Interviewer: What surface of the target, thioredoxin, does this 93-residue minibinder cover?

The target sequence: MAVVELNKESFQKTVTGSDFVIVDFWAPWCGPCRSFAPTYEKVSDDHPNIIFAKVNTEEEREIAQYFQIRSIPTLMIFRENVIIFNQPGALPEGSFRELVQKAGELDMVEVHKQIKEENNST

The starting binder: DSSNSSVYNEVVKGSHKTNQLFKFFQMMIYKKYKKKLKKAKKAGDKKKIKKVLKEFKEALKELKKNFEPVLGKAEDEFDRRSARLIRRLERLQ

Predicted starting complex, target first:
Amino acid sequence: MAVVELNKESFQKTVTGSDFVIVDFWAPWCGPCRSFAPTYEKVSDDHPNIIFAKVNTEEEREIAQYFQIRSIPTLMIFRENVIIFNQPGALPEGSFRELVQKAGELDMVEVHKQIKEENNST
Amino acid sequence: DSSNSSVYNEVVKGSHKTNQLFKFFQMMIYKKYKKKLKKAKKAGDKKKIKKVLKEFKEALKELKKNFEPVLGKAEDEFDRRSARLIRRLERLQ
């Protein structure tokens, strides 16, 4: 599946509309971001049921500021409206594939239950 | 299993960030409909003004449904923020 460019008009719909969204926060001036992009696209081709998205932090400053993106590239993974991964740094292809696999293996019924229980006890 | 502890730590931190996530989405939806409302007012289109307000309330309701599995007691904060944004948009009509 082609990598989807997100902006302030499409970010909320994309995240709430899919059960598995990965976002690459990047910028044109970022050498490591550009070096990671081919790996990101290659892995996306093997996962047509996952949305692989990107956000240009120079163009989408409100999104970047809200999520406190201080270092790029940064990967975020959303599963069913839960942020399950948020770390700076590019990953080698093998490590990125493993991350995607582990994110897909999460028991989201249990994840939702745990988050609700935490909200109930605060 | 200590190798899974970092995944569980991110999930626990995610409950706090999930609360901030719905707040961000409430604001994004508000800004979208504020822009639509201003356009309808400039055109003098009373039917469109009513439609924009209705669609905004429906969008907030749908957002709440999306977050219902995780909200718990955070539902109160969600509802307070939605009510505030609805009143704010209604004052602009």
């Amino acid at each position: 599946m082609a990598v989807v460019e997100l902006n302030k008009e499409s970010f909320q719909k994309t995240v709430t509309g899919s059960d598995f969204v990965i976002v690459d926060f990047w910028a044109p001036w970022c050498g490591p971001c550009r070096s990671f992009a081919p790996t990101y696209e290659k892995v996306s081709d093997d996962h047509p049921n996952i949305i692989f998205a990107k956000v240009n932090t120079e163009e989408e400053r409100e999104i970047a500021q809200y999520f406190q993106i201080r270092s790029i590239p940064t990967l975020m993974i959303f599963r069913e409206n839960v942020i399950i991964f948020n770390q700076p740094g590019a990953l080698p292809e093998g490590s990125f594939r493993e991350l995607v696999q582990k994110a897909g293996e999460l028991d989201m019924v249990e994840v939702h239950k745990q988050i609700k229980e935490e909200n109930n006890s605060t | 299993d200590s190798s899974n502890s970092s995944v569980y730590n991110e999930v626990v931190k995610g409950s706090h960030k999930t609360n901030q996530l719905f707040k961000f989405f409430q604001m994004m939806i508000y800004k979208k409909y504020k822009k639509k409302l201003k356009k309808a007012k400039k055109a003098g289109d009373k039917k469109k003004i009513k439609k924009v307000l209705k669609e905004f309330k429906e969008a907030l309701k749908e957002l709440k449904k999306n977050f219902e599995p995780v909200l718990g007691k955070a539902e109160d904060e969600f509802d307070r923020r939605s009510a505030r944004l609805i009143r704010r948009l209604e004052r602009l009509q």

Designer: It covers a largely hydrophobic patch formed by helices and neighboring strands, and reaches across to the target's C-terminal helix. All structures and binding outcomes here are computed predictions, not measurements.

Interviewer: What does the binder edit p.Lys23Ile do?

Designer: Lys23, in the binder's second helix, only grazes target Tyr66. The edit is predicted to be neutral, so the start remains the running best. Isoleucine makes equally little contact.

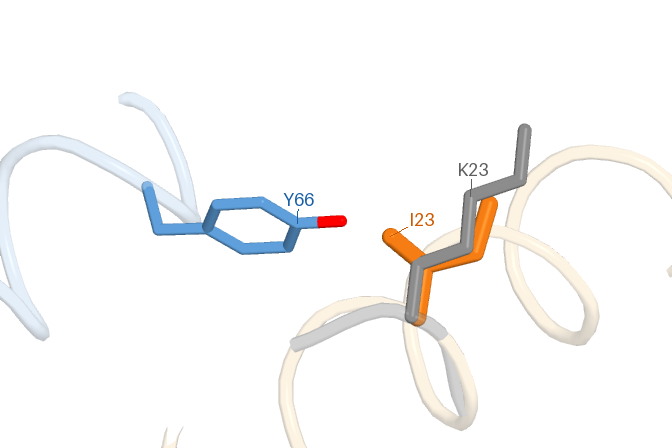
Edit p.Lys23Ile beside target Tyr66, with the old side chain gray, the new one orange and target residues blue. In every panel, a dashed line is a polar contact in that particular model; the text follows the consensus of the predictions, so the two can differ.

Interviewer: And p.Leu21Phe, in the same helix?

Designer: Leu21 rests against target Phe67 and Phe78. Predicted binding is about unchanged. The ring also reaches target Tyr66, Asn81, Val82 and Ile83, but binder Gln20 and Phe24 lose contacts, perhaps cancelling the gain.

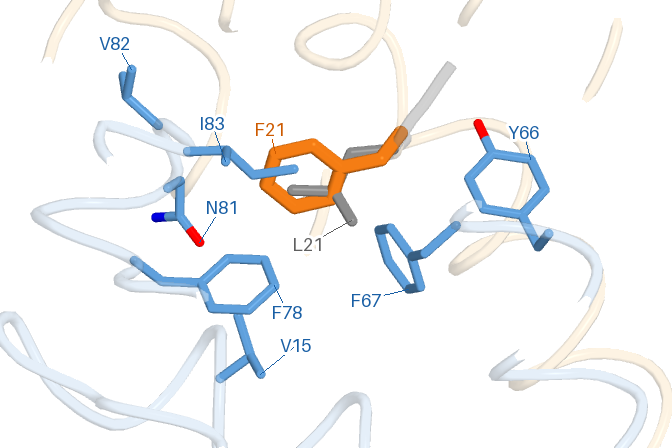
Edit p.Leu21Phe among target Tyr66, Phe67, Phe78 and Ile83.

Interviewer: What about p.Glu68Val?

Designer: Glu68, in the third helix, brushes target Lys116. This candidate scores level with the running best. Valine stays just as peripheral, which probably explains why.

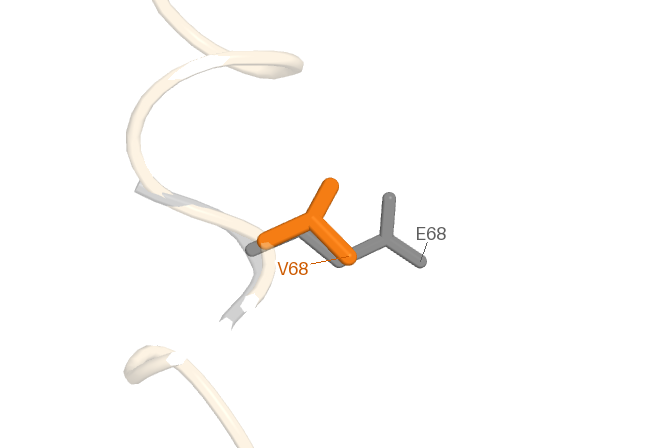
Edit p.Glu68Val, with no target residue near enough to draw.

Interviewer: How does p.Gln20Trp + p.Phe25Met + p.Phe67Thr + p.Pro69Thr fare?

Designer: In the second helix, Gln20 makes a backbone hydrogen bond with target Tyr66, and Phe25 nestles against target Phe11, Gln12, Val15 and Thr16. The binder's third-helix Phe67 meets target Asn81, and its loop residue Pro69 meets target His112. The candidate is predicted to bind far worse. No reliable bound arrangement emerges, and no single edit can be blamed.

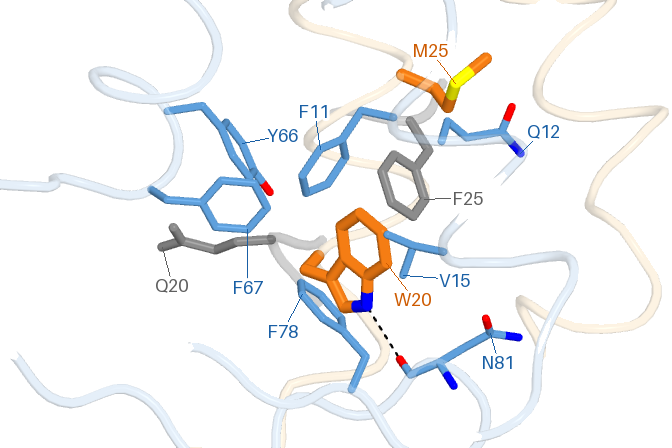
Edits p.Gln20Trp + p.Phe25Met near target Phe11, Val15, Tyr66 and Phe67.

Interviewer: What happens with p.Phe25Gln alone?

Designer: It removes the ring from that patch around target Phe11 and Val15. Predicted binding is weaker. Glutamine keeps target Gln12 and hydrogen-bonds to Thr16, but leaves Phe11 and Val15, suggesting that the polar bond cannot repay the lost hydrophobic packing.

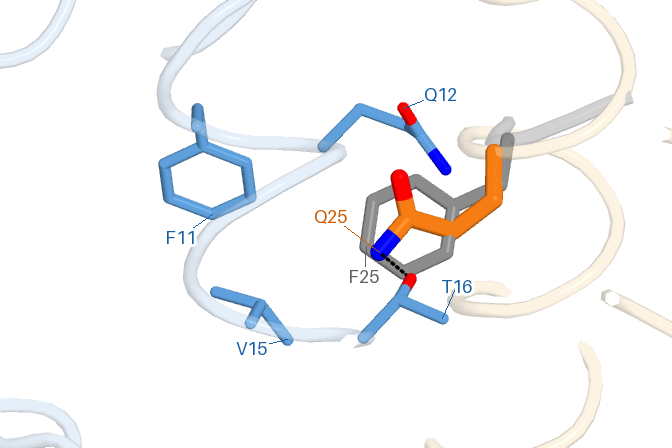
Edit p.Phe25Gln facing target Phe11, Gln12, Val15 and Thr16.

Interviewer: And p.Ser15Asn?

Designer: Ser15, early in the second helix, lies against target Glu118. The prediction hardly moves. Asparagine hydrogen-bonds to that glutamate and touches target Ile115, so the new contacts bring no evident benefit.

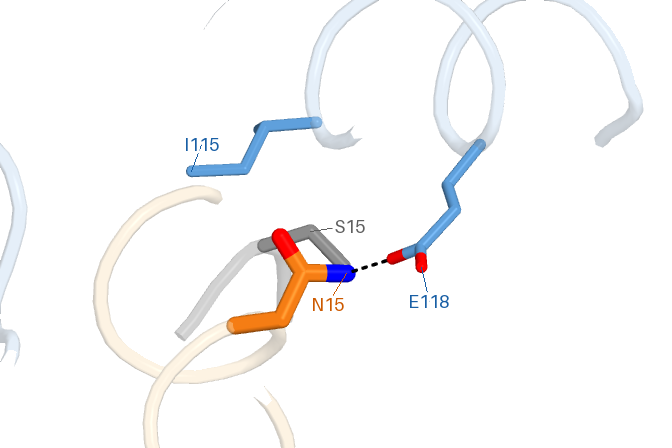
Edit p.Ser15Asn beside target Ile115 and Glu118.

Interviewer: What of p.Thr18Leu + p.Phe25Ser + p.Val70Gln + p.Leu71Thr?

Designer: Thr18 skims target Asn81 to Ile83 and Ile115, while Phe25 covers its patch. In the binder's loop, Val70 leans on target His112 and Ile115, and both Val70 and Leu71 make backbone hydrogen bonds with target Asn119. This comes out far behind in the prediction. Its placement is uncertain; turning three hydrophobic residues polar may weaken two contact regions at once.

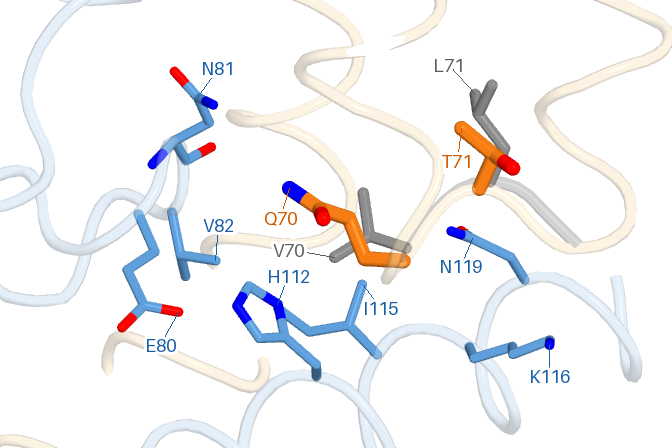
Edits p.Val70Gln + p.Leu71Thr near target His112, Ile115 and Asn119.

Interviewer: How about p.Phe25Tyr?

Designer: Phe25 again starts against target Phe11, Gln12, Val15 and Thr16. The edit is predicted to be neutral. Tyrosine retains all but Val15, so an aromatic ring seems to preserve packing that glutamine cannot.

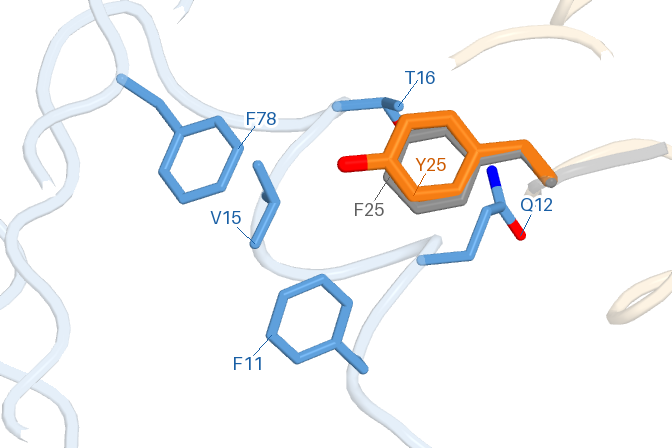
Edit p.Phe25Tyr with target Phe11, Gln12, Val15, Thr16 and Phe78.

Interviewer: What does p.Gly72Pro do?

Designer: Gly72, in the loop before the fourth helix, lightly touches target Lys116 and Asn120. Predicted binding is much weaker. Proline meets target Asn119, but binder Leu71 loses its backbone bond there, and binder Lys73 loses packing and a hydrogen bond with target Asn120. Proline's restricted backbone probably distorts the loop.

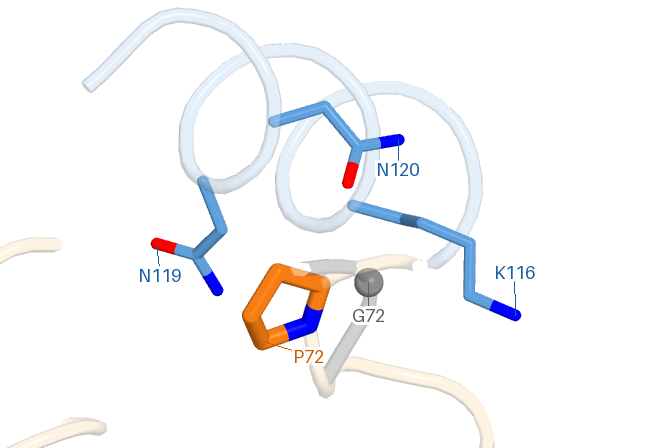
Edit p.Gly72Pro beside target Lys116, Asn119 and Asn120.

Interviewer: And p.Glu10Val + p.Asn19Leu + p.Leu21Val + p.Met28Ser?

Designer: Glu10, in the first helix, grazes target Ile84, Asn86 and Gln87. Asn19 hydrogen-bonds to target Asn119, Leu21 contacts target Phe67 and Phe78, and Met28 contacts target Lys8. The candidate roughly ties with the running best in the prediction. Val10 settles on target Ile84 and Val21 on target Phe78 and Ile83, while Leu19 and Ser28 make little contact. Gains and losses may balance.

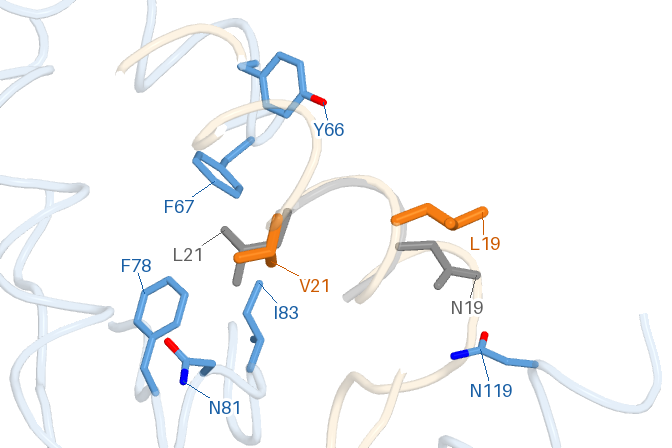
Edits p.Leu21Val + p.Asn19Leu near target Phe67, Phe78, Ile83 and Asn119.

Interviewer: What comes of p.Phe25Leu + p.Lys31Arg + p.Leu63Tyr + p.Leu71Ser?

Designer: Phe25 occupies its patch, Lys31 forms a salt bridge with target Glu62, third-helix Leu63 skims target Gln12 and Thr16, and Leu71 has its backbone bond with target Asn119. The combination is predicted to be strongly deleterious. The complex is too uncertain for contacts to explain why.

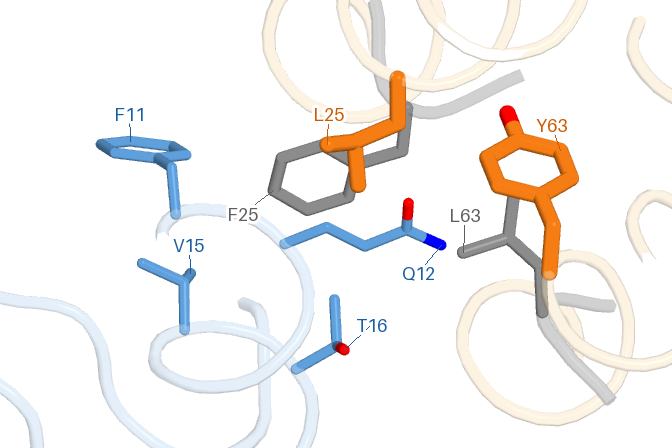
Edits p.Phe25Leu + p.Leu63Tyr facing target Phe11, Gln12, Val15 and Thr16.

Interviewer: And p.Thr18Gln + p.Phe24Glu + p.Lys32Asp + p.Gly72Gln?

Designer: Phe24, in the second helix, sits among target Phe11, Ile63, Tyr66 and Phe67. Binder Thr18 and Gly72 make glancing contacts, and Lys32 has no lasting partner. This is predicted to bind far worse, leaving the start as the running best. No dependable binding geometry appears. Burying a charge at position 24 is a plausible cause, though that edit is not isolated.

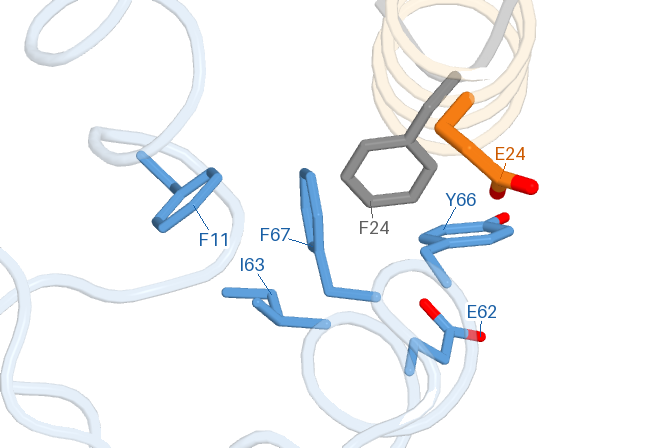
Edit p.Phe24Glu among target Phe11, Glu62, Ile63, Tyr66 and Phe67.

Interviewer: What about p.Lys32Glu?

Designer: Lys32, further along the second helix, holds nothing steadily on the target. The candidate is predicted to bind better and becomes the running best. Glu32 forms a salt bridge with target Lys13, and binder Met28 gains contact with target Ile63. Offering that lysine an opposite charge likely explains the gain.

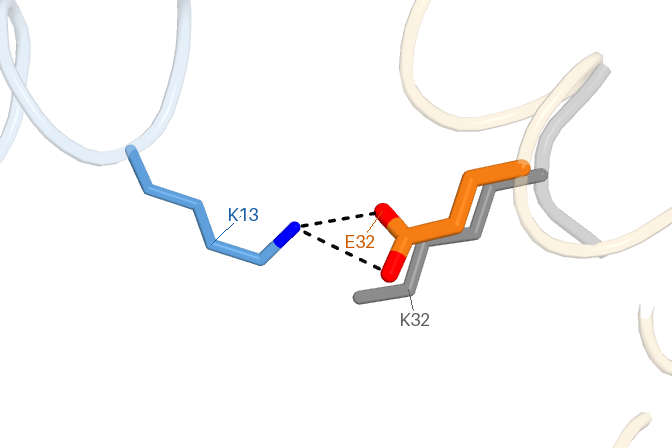
Edit p.Lys32Glu beside target Lys13.

Interviewer: On that background, how does p.Ser3Ile + p.Met28Leu + p.Asn66Ala + p.Ala74Ser fare?

Designer: Ser3, in the first helix, brushes target Lys102, and Met28 lies on target Lys8, Phe11 and Ile63. Asn66 makes a backbone bond with target Asn81, and fourth-helix Ala74 touches target Asn119. Predicted binding is about the same, so these edits are dropped. Ile3 reaches target Glu98, Leu99 and Lys102, and Ala66 adds target Thr16, but Leu28 and Ser74 nearly lose contact, possibly offsetting that.

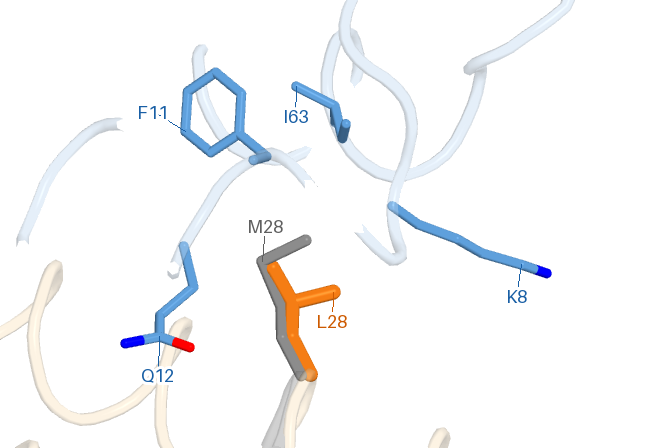
Edit p.Met28Leu near target Lys8, Phe11, Gln12 and Ile63.

Interviewer: And p.Ser3Ile + p.Ser6Ala + p.Val7Ile + p.Lys31Glu?

Designer: In the first helix, Ser3 grazes target Lys102, Ser6 has no regular partner, and Val7 touches target Leu106. Lys31 pairs with target Glu62. This comes out ahead in the prediction and becomes the running best.

Ile3 now lies along target Ser95, Glu98, Leu99 and Lys102. Ala6 meets target Phe85 and Gln87, and Ile7 spans target Leu99, Lys102 and Leu106. Glu31 loses the salt bridge. The first helix probably benefits from a broader nonpolar face, which can pack against leucines and the carbon stem of lysine, but the credit belongs to the whole set.

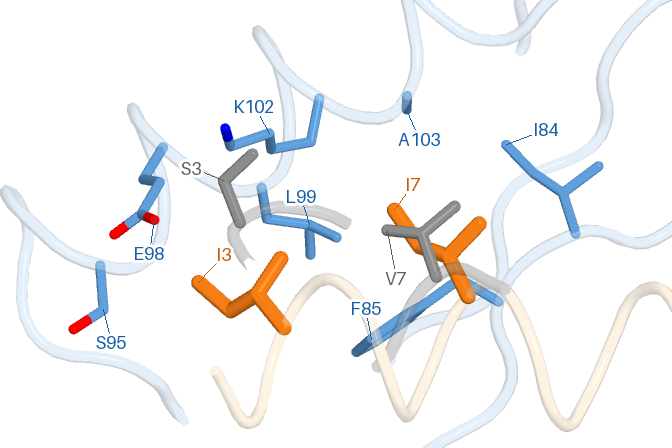
Edits p.Val7Ile + p.Ser3Ile near target Phe85, Ser95, Glu98, Leu99 and Lys102.

Interviewer: What does p.Phe25Gln do in this setting?

Designer: Phe25 still covers target Phe11, Gln12, Val15 and Thr16. The candidate scores far below the running best, a larger predicted loss than before. Glutamine again keeps only target Gln12 and a hydrogen bond to Thr16. Binder Ser15, Lys17 and Leu21 also lose contacts, despite some gains nearby, so removing the ring may shift the helix.

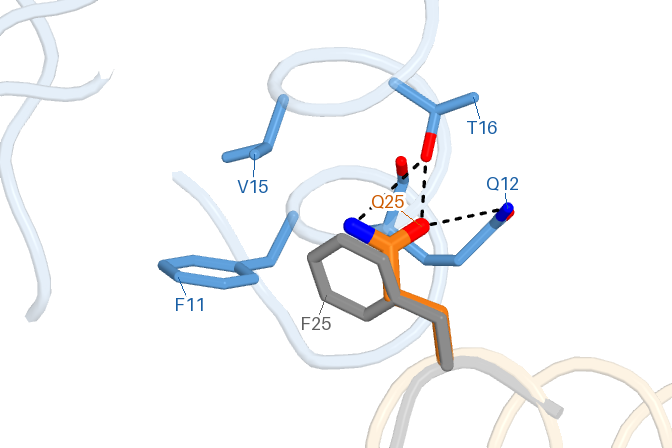
Edit p.Phe25Gln with target Phe11, Gln12, Val15 and Thr16.

Interviewer: Which design is best overall?

Designer: The one carrying p.Ser3Ile + p.Ser6Ala + p.Val7Ile + p.Lys31Glu + p.Lys32Glu. It is predicted to bind far better than the start, with a confidently modelled interface.

Its sequence: DSINSAIYNEVVKGSHKTNQLFKFFQMMIYEEYKKKLKKAKKAGDKKKIKKVLKEFKEALKELKKNFEPVLGKAEDEFDRRSARLIRRLERLQ

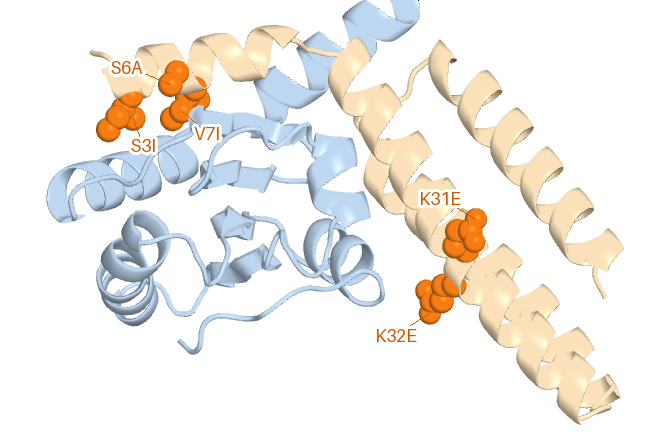
The whole final complex, with the target pale blue, the binder pale orange and side chains that differ from the start as orange spheres.

Interviewer: So what does this target want from a binder?

Designer: The predictions favor a hydrophobic center on the second helix. That means an aromatic ring at binder position 25 against target Phe11, with Phe24 and a nonpolar residue at 21 covering target Tyr66, Phe67 and Phe78. They favor glutamate at 32, opposite target Lys13. They also favor Ile3, Ala6 and Ile7 facing the target around Phe85, Leu99 and Lys102, though only as a group that includes Glu31.

The binder's loop at 69 to 72 appears best preserved, with its glycine and its backbone bonds to the target's C-terminal helix. The predictions disfavor glutamine at 25, proline at 72 and combinations that strip the ring from 24 or 25. Extra contacts alone do not ensure stronger predicted binding, especially when existing ones are lost in exchange.